Student: The target is a DUF2867 domain-containing protein from Devosia: MAKAFRYPPDGALMQYYRPGDFLDSQSVPLPHPAPDAAGLTIAIFFNMPGWVHLLLGLRNLLMAPFGLKIGSQADIAPPTLEQINDCSYSGIFAVHSATPAEVILGTNDKHLDFRVSILKDEATDCVSLSTWVRPHNLFGRAYLAGVYPFHRLIVARCLANARKLGLTASN

The starting minibinder is: QPPSLSFFSSLFSFFHSLFRLVVKIVKEEIKNNGEDEEELEELEEEIEEIEPDWIEFWLEFVQ

In silico complex, binder last:
């Protein structure tokens, strides 16, 4: 089960964070044997259930008249480990940084800036998915307020996949 | 009465209905995968945390 997580003050998202920005973090127990952050990113962020792809398609349909950037993760092949680790993946979300402990993905838009962190936190024996958002205008704030519960649910279900990875990799 | 207040109330009701539909789909997916009652209980606990946080967030946005 995903739990609320306090994002560490030395984590890579803190380079973006300013007081007043949205920051949400959830975590699950780290699967063992533990992949590096790139492997966790593929297992969690690039392995979304079909209903998530449907919601992203609906979002794109509803938000297109408002000029929100149109894209769907369902339409883009997942990255390789190499593409994550060398930050060369630039599908719908670019990889901005990658270390064995943390991968940052995201994009900037006229309505909001957005980053996702996949953090392998060995000190607490967990993997977290954290989301930073800075809205630039009222539309960006309205979008964030509207998608918030869907985001929480999506993150929780994606992190549940990491638990299943540990169960299948118990060798 | 101001149109912005009525508009935000209608918008919230729409997204709340959509969220409830998505929760129903996720519960059915868990049941269809042969997952146990424990995973459904975990989902219910997550939803119970999400909805009050969402209402609080929405109230802050309207202010």
């Amino acid at each position: 089960m995903a739990k609320a997580f306090r994002y560490p003050p030395d984590g890579a998202l803190m380079q973006y964070y300013r007081p007043g920005d949205f920051l949400d973090s959830q975590s699950v127990p780290l699967p063992h044997p533990a992949p590096d952050a790139a492997g966790l990113t593929i297992a969690i962020f690039f392995n979304m259930p079909g209903w998530v792809h449907l919601l992203l398609g609906l979002r794109n349909l509803l938000m297109a008249p408002f000029g929100l950037k149109i894209g769907s993760q369902a339409d883009i092949a997942p990255p390789t480990l190499e593409q994550i680790n060398d930050c060369s993946y630039s599908g719908i979300f670019a990889v901005h940084s990658a270390t064995p402990a943390e991968v940052i993905l995201g994009t900037n838009d006229k309505h909001l800036d957005f980053r996702v962190s996949i953090l392998k936190d060995e000190a607490t024996d967990c993997v977290s998915l954290s989301t930073w958002v800075r809205p630039h205008n009222l539309f960006g704030r309205a979008y964030l307020a509207g998608v918030y519960p869907f985001h929480r649910l999506i993150v929780a279900r994606c992190l549940a996949n990491a638990r299943k990875l540990g169960l299948t990799a118990s060798n | 009465q101001p149109p912005s207040l009525s508009f935000f109330s209608s918008l919230f009701s729409f997204f709340h209905s959509l969220f409830r539909l998505v929760v129903k789909i996720v519960k059915e997916e868990i049941k269809n995968n042969g997952e146990d009652e424990e995973e459904l209980e975990e989902l219910e606990e997550e939803i119970e945390e999400i909805e009050p946080d969402w209402i609080e967030f929405w109230l802050e946005f309207v202010q």

Tutor: Every structure and binding verdict here is predicted from a modeled interface, not measured.

Student: I'm deciding whether to order the binder with L18K, L43Y, E46R and F57W. Is its predicted binding better or worse?

Tutor: Worse; predicted binding drops. The binder cannot be placed reliably, so its new contacts are unknown. Its original L18 lies against target L58 and F150, a greasy patch that probably disfavors lysine, but no single change can be blamed.

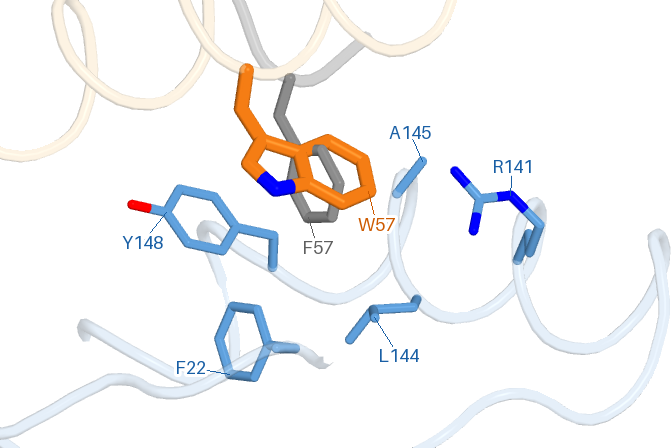
F57W near target L144, A145 and Y148, with the old side chain gray, the new orange and target residues blue. Only one of the repeated predictions is pictured each time, with dashes for its possible hydrogen bonds; the text follows the consensus of the predictions, so the two can differ.

Student: Suppose I30M and F61L are present. Is this predicted to be a poorer binder?

Tutor: No, a better one, and it becomes the working design. Binder M30 still meets target R157, while the smaller L61 keeps target R141, A142 and A145 but loses L138. The salt bridge to target R157 passes from binder E39 to E35. Either change could be responsible.

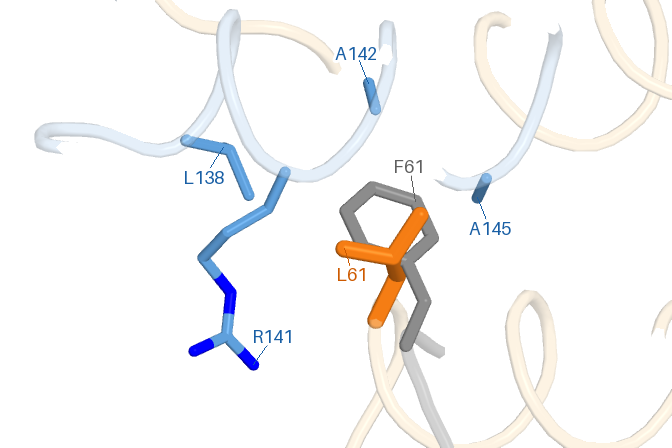
F61L beside target L138, R141, A142 and A145.

Student: True or false: W54H is predicted to outperform the working design.

Tutor: False, it should underperform. The tryptophan, in helix 2, hydrogen-bonds to the backbone of target A145 and rests against Y148 and P149. Histidine holds no lasting contact, probably because its smaller ring cannot span that surface.

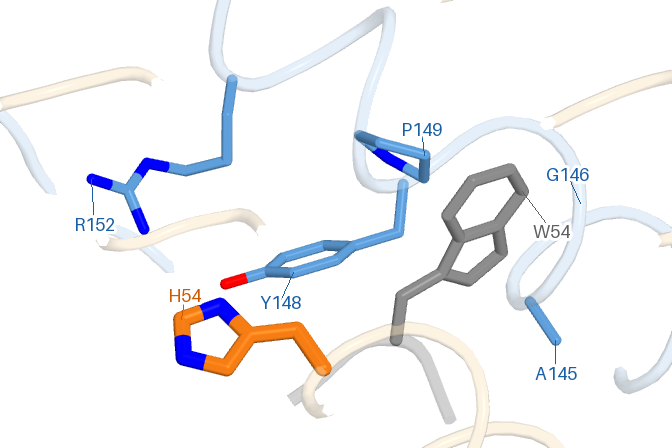
W54H near target A145, Y148 and P149.

Student: Are E35M and F57T together expected to enhance or reduce affinity?

Tutor: They are expected to reduce it. Binder loop residue 35 loses its salt bridges to target R157 and K164. The binder's F57 covers target F22, L144, A145 and Y148, whereas short threonine only grazes A145. Both losses plausibly matter.

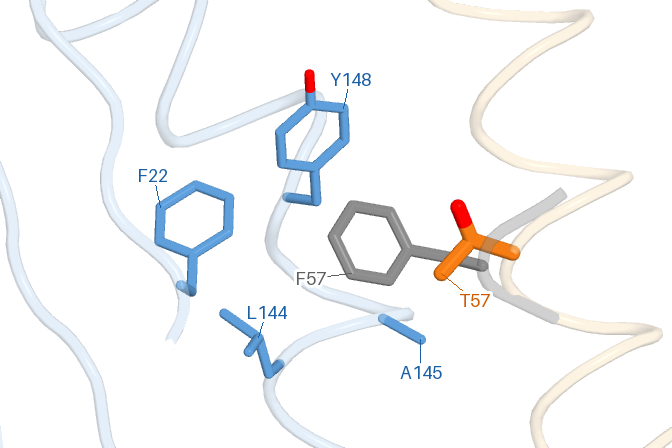
F57T beside target F22, L144, A145 and Y148.

Student: I might order F19L, V22M, N33D and W54Y together. Better or worse in prediction?

Tutor: Far worse; predicted binding drops sharply, and no dependable complex emerges. Binder F19, V22 and W54 ordinarily cover a hydrophobic surface including target W51, P149 and F150. Reshaping them together may spoil the fit.

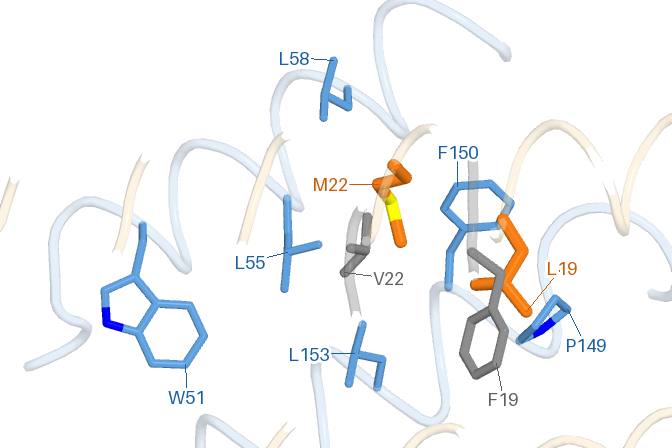
V22M and F19L near target W51, L55, P149, F150 and L153.

Student: Suppose the next step brings E29K and I50L. Would you expect a poorer binder?

Tutor: Yes, a poorer one is predicted. Binder E29 accepts a hydrogen bond from target W51, which lysine's side chain cannot do, and binder V22 and I25 also lose that ring. Leucine at 50 keeps target P149 and R152 but gives up Y148.

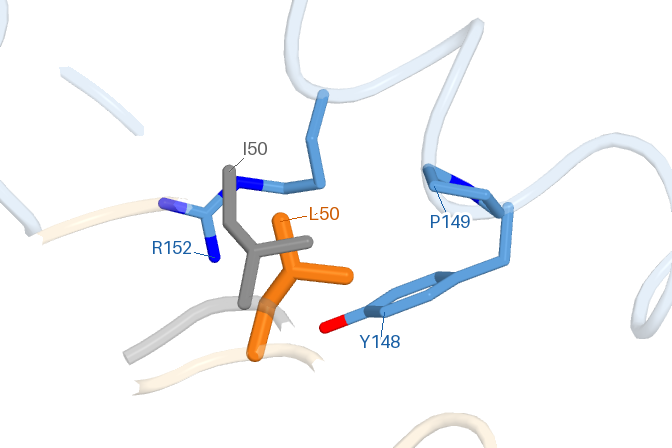
I50L beside target Y148, P149 and R152.

Student: True or false: E39P beats the working design in modeled binding.

Tutor: False, it is predicted to fall short. Proline sits closer to target M1 than glutamate does, but binder I50 loses target P149 and R152. Proline may disturb helix 2, which carries both binder positions.

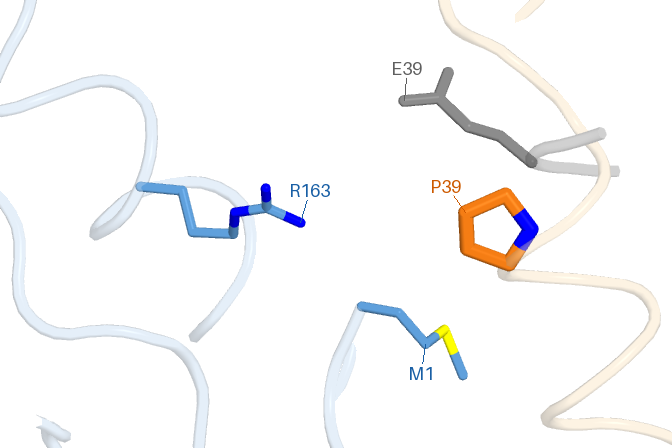
E39P near target M1 and R163.

Student: Is L18M with E35V expected to enhance or reduce affinity?

Tutor: It is expected to do neither. The binder shifts: its residue 18 moves from target F150 to L62, and valine at 35 forfeits the salt bridges. New hydrophobic contacts with target L55, L58 and W51 may compensate. Neither change is kept.

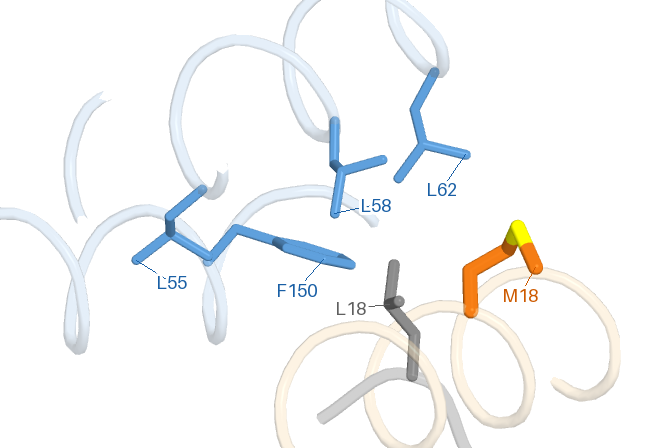
L18M near target L55, L58, L62 and F150.

Student: Before I order E39D with I50F, is predicted binding better or worse?

Tutor: Neither, it's about the same, so neither is kept. Binder D39 gains a salt bridge to target K164, while binder I25 loses target W51. Phenylalanine meets target Y148, P149 and R152 just as isoleucine does, so its extra bulk finds no new partner.

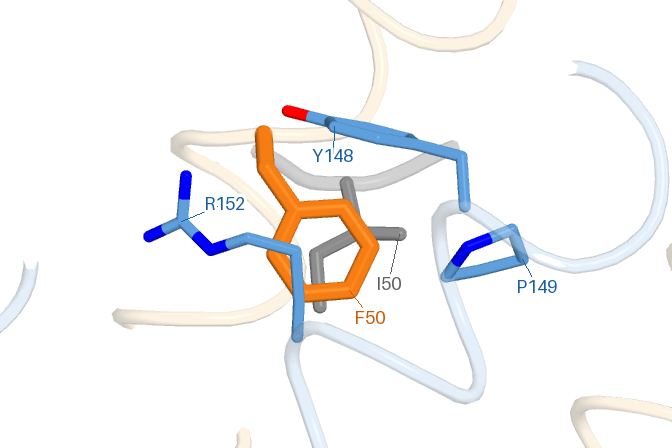
I50F beside target Y148, P149 and R152.

Student: Suppose F8M is present. Does modeled binding get poorer?

Tutor: No, it's about as good as before. Neither side chain at this helix 1 position steadily engages the target, and the binder keeps F8.

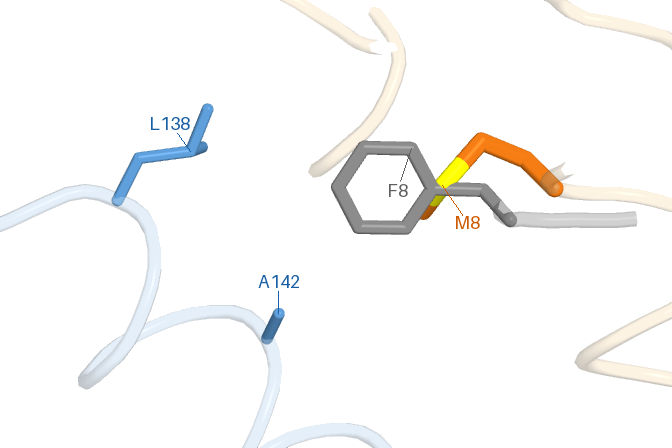
F8M with target L138 and A142.

Student: True or false: F57M is predicted to outperform the working design.

Tutor: True, and it is carried forward. Methionine retains target L144, A145 and Y148 while losing F22. Its flexible chain may fit more comfortably, with reach that threonine lacks, but the contacts alone don't explain the gain.

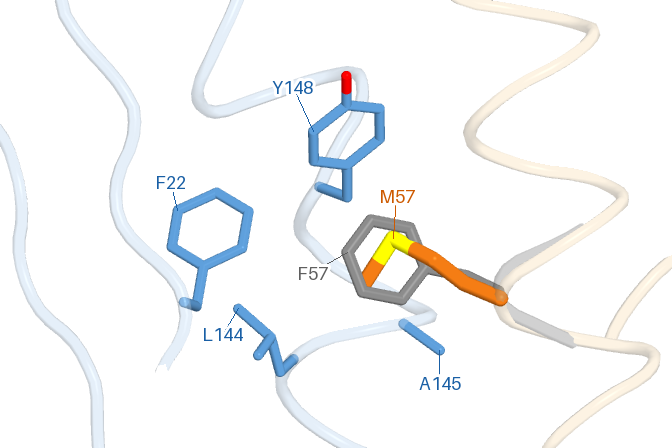
F57M beside target F22, L144, A145 and Y148.

Student: Is V26D expected to enhance or reduce affinity?

Tutor: It is expected to reduce it. This helix 1 valine nestles against target W51, L153 and R157. Aspartate keeps only W51, hydrogen-bonding to it as binder E29 ceases to. Binder E35 and E46 also lose salt bridges, though others form. A poorly compensated charge in a greasy spot may be the cost.

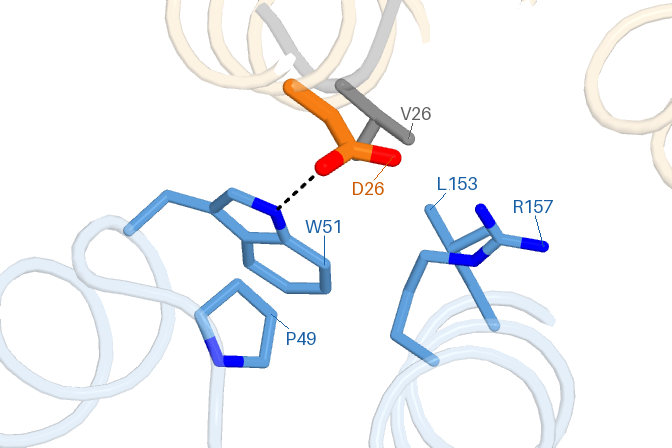
V26D near target P49, W51, L153 and R157.

Student: What if I order V26D, N33D, E35Y and E46F together? Better or worse?

Tutor: Better; predicted binding improves, and all four join the working design. Binder D26 now forms a salt bridge with target R157 besides bonding to W51, and binder D33 reaches target L165. Tyrosine at 35 trades salt bridges for hydrogen bonds to target A160 and N161 and contact with K164. Phenylalanine at 46 trades its predecessor's bridge to target R152 for packing across Q26, R152 and A156. Since V26D alone is unfavorable, context matters: perhaps removing binder E35 frees target R157 for the aspartate.

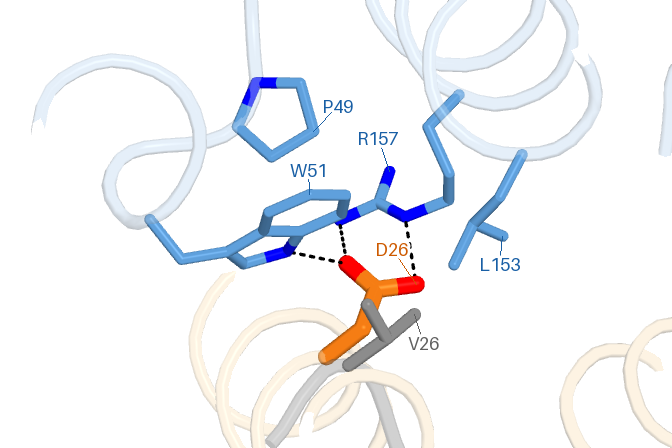
V26D with target P49, W51, L153 and R157.

Student: Suppose this step brings D26V, Y35D, F46E and I47V. A poorer binder in prediction?

Tutor: Yes, a poorer one. Binder V26 and E46 recover their earlier contacts, D35 bridges to target R157 and K164, and binder residue 47 loses its faint touch on target L153. The restored salt bridges apparently cannot replace what the aromatic rings and binder D26 provide together.

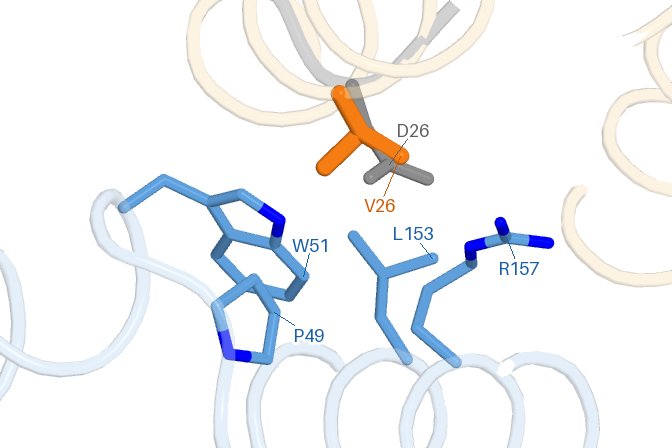
D26V near target P49, W51, L153 and R157.

Student: True or false: I55F outdoes the working design in predicted binding.

Tutor: False, the two should tie. This helix 2 position makes no lasting target contact with either side chain, so isoleucine stays.

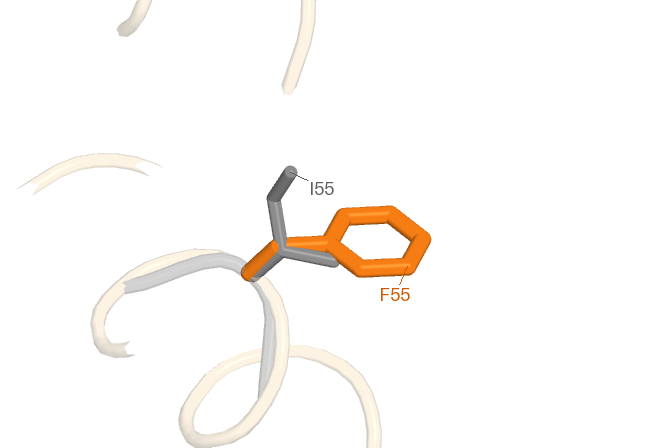
I55F, with no target residue close enough to draw.

Student: Is L43H expected to raise or lower affinity?

Tutor: It is expected to do neither. Histidine keeps leucine's contact with target M1 and adds R157, yet extra contacts need not bring a net gain. Leucine stays.

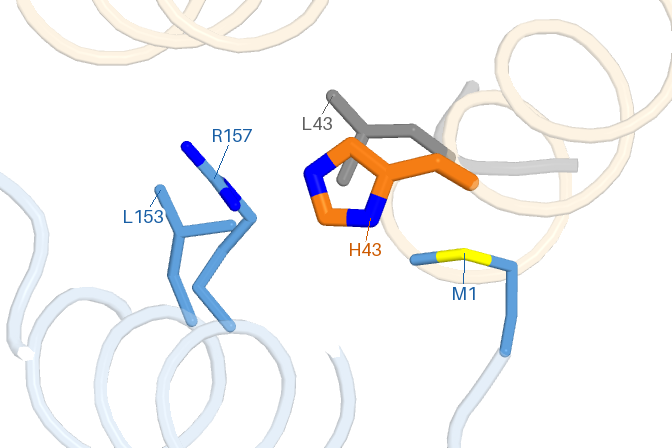
L43H near target M1, L153 and R157.

Student: I'm considering ordering D26N, M30F, E39H and I50K together. Better or worse?

Tutor: Far worse; predicted binding falls steeply, leaving no trustworthy arrangement. The changes remove the charges pairing with target R157 and K164, enlarge binder residue 30 and put lysine near the target's positive R152. Any of these could contribute.

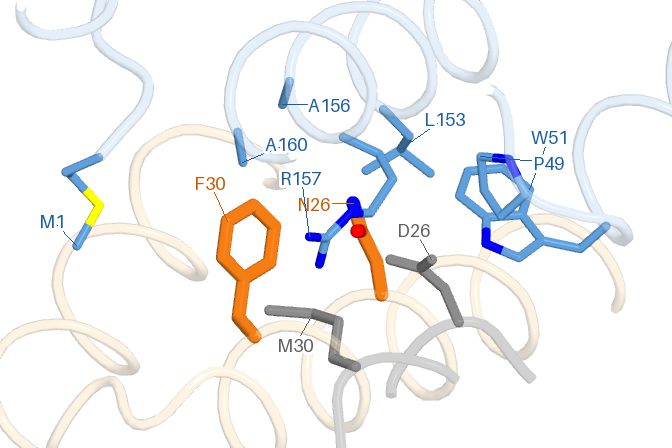
D26N and M30F near target W51, L153 and R157.

Student: Which design is best overall?

Tutor: The one carrying V26D, I30M, N33D, E35Y, E46F, F57M and F61L. It has a confidently modeled interface and is predicted to bind far better than the start: QPPSLSFFSSLFSFFHSLFRLVVKIDKEEMKNDGYDEEELEELEEFIEEIEPDWIEMWLELVQ

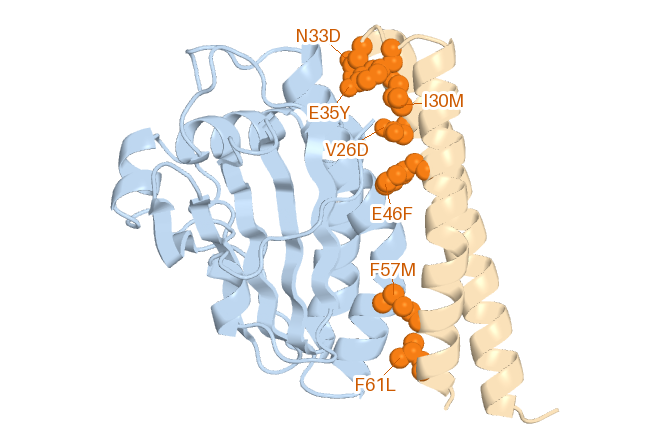
The final complex, with the target pale blue, the binder pale orange and changed side chains as orange spheres.

Student: What does this target want from a binder?

Tutor: The predictions favor a hydrophobic center, with binder L18, F19, V22 and I25 covering the target surface around W51 and F150. Along target R141 to R152, they favor a nonpolar binder residue at 50, tryptophan at 54 for its reach and hydrogen bond, methionine at 57 and, tested only alongside M30, leucine at 61.

Around target W51, R157 and N161, they favor a hydrogen-bond acceptor at binder 29, plus D26, D33, Y35 and F46 as a set. They argue against aspartate at 26 alone, histidine at 54 and proline at 39, and, less certainly, against lysine at 18, 29 or 50. The changes at binder 8 and 55, outside the interface, offer no predicted gain.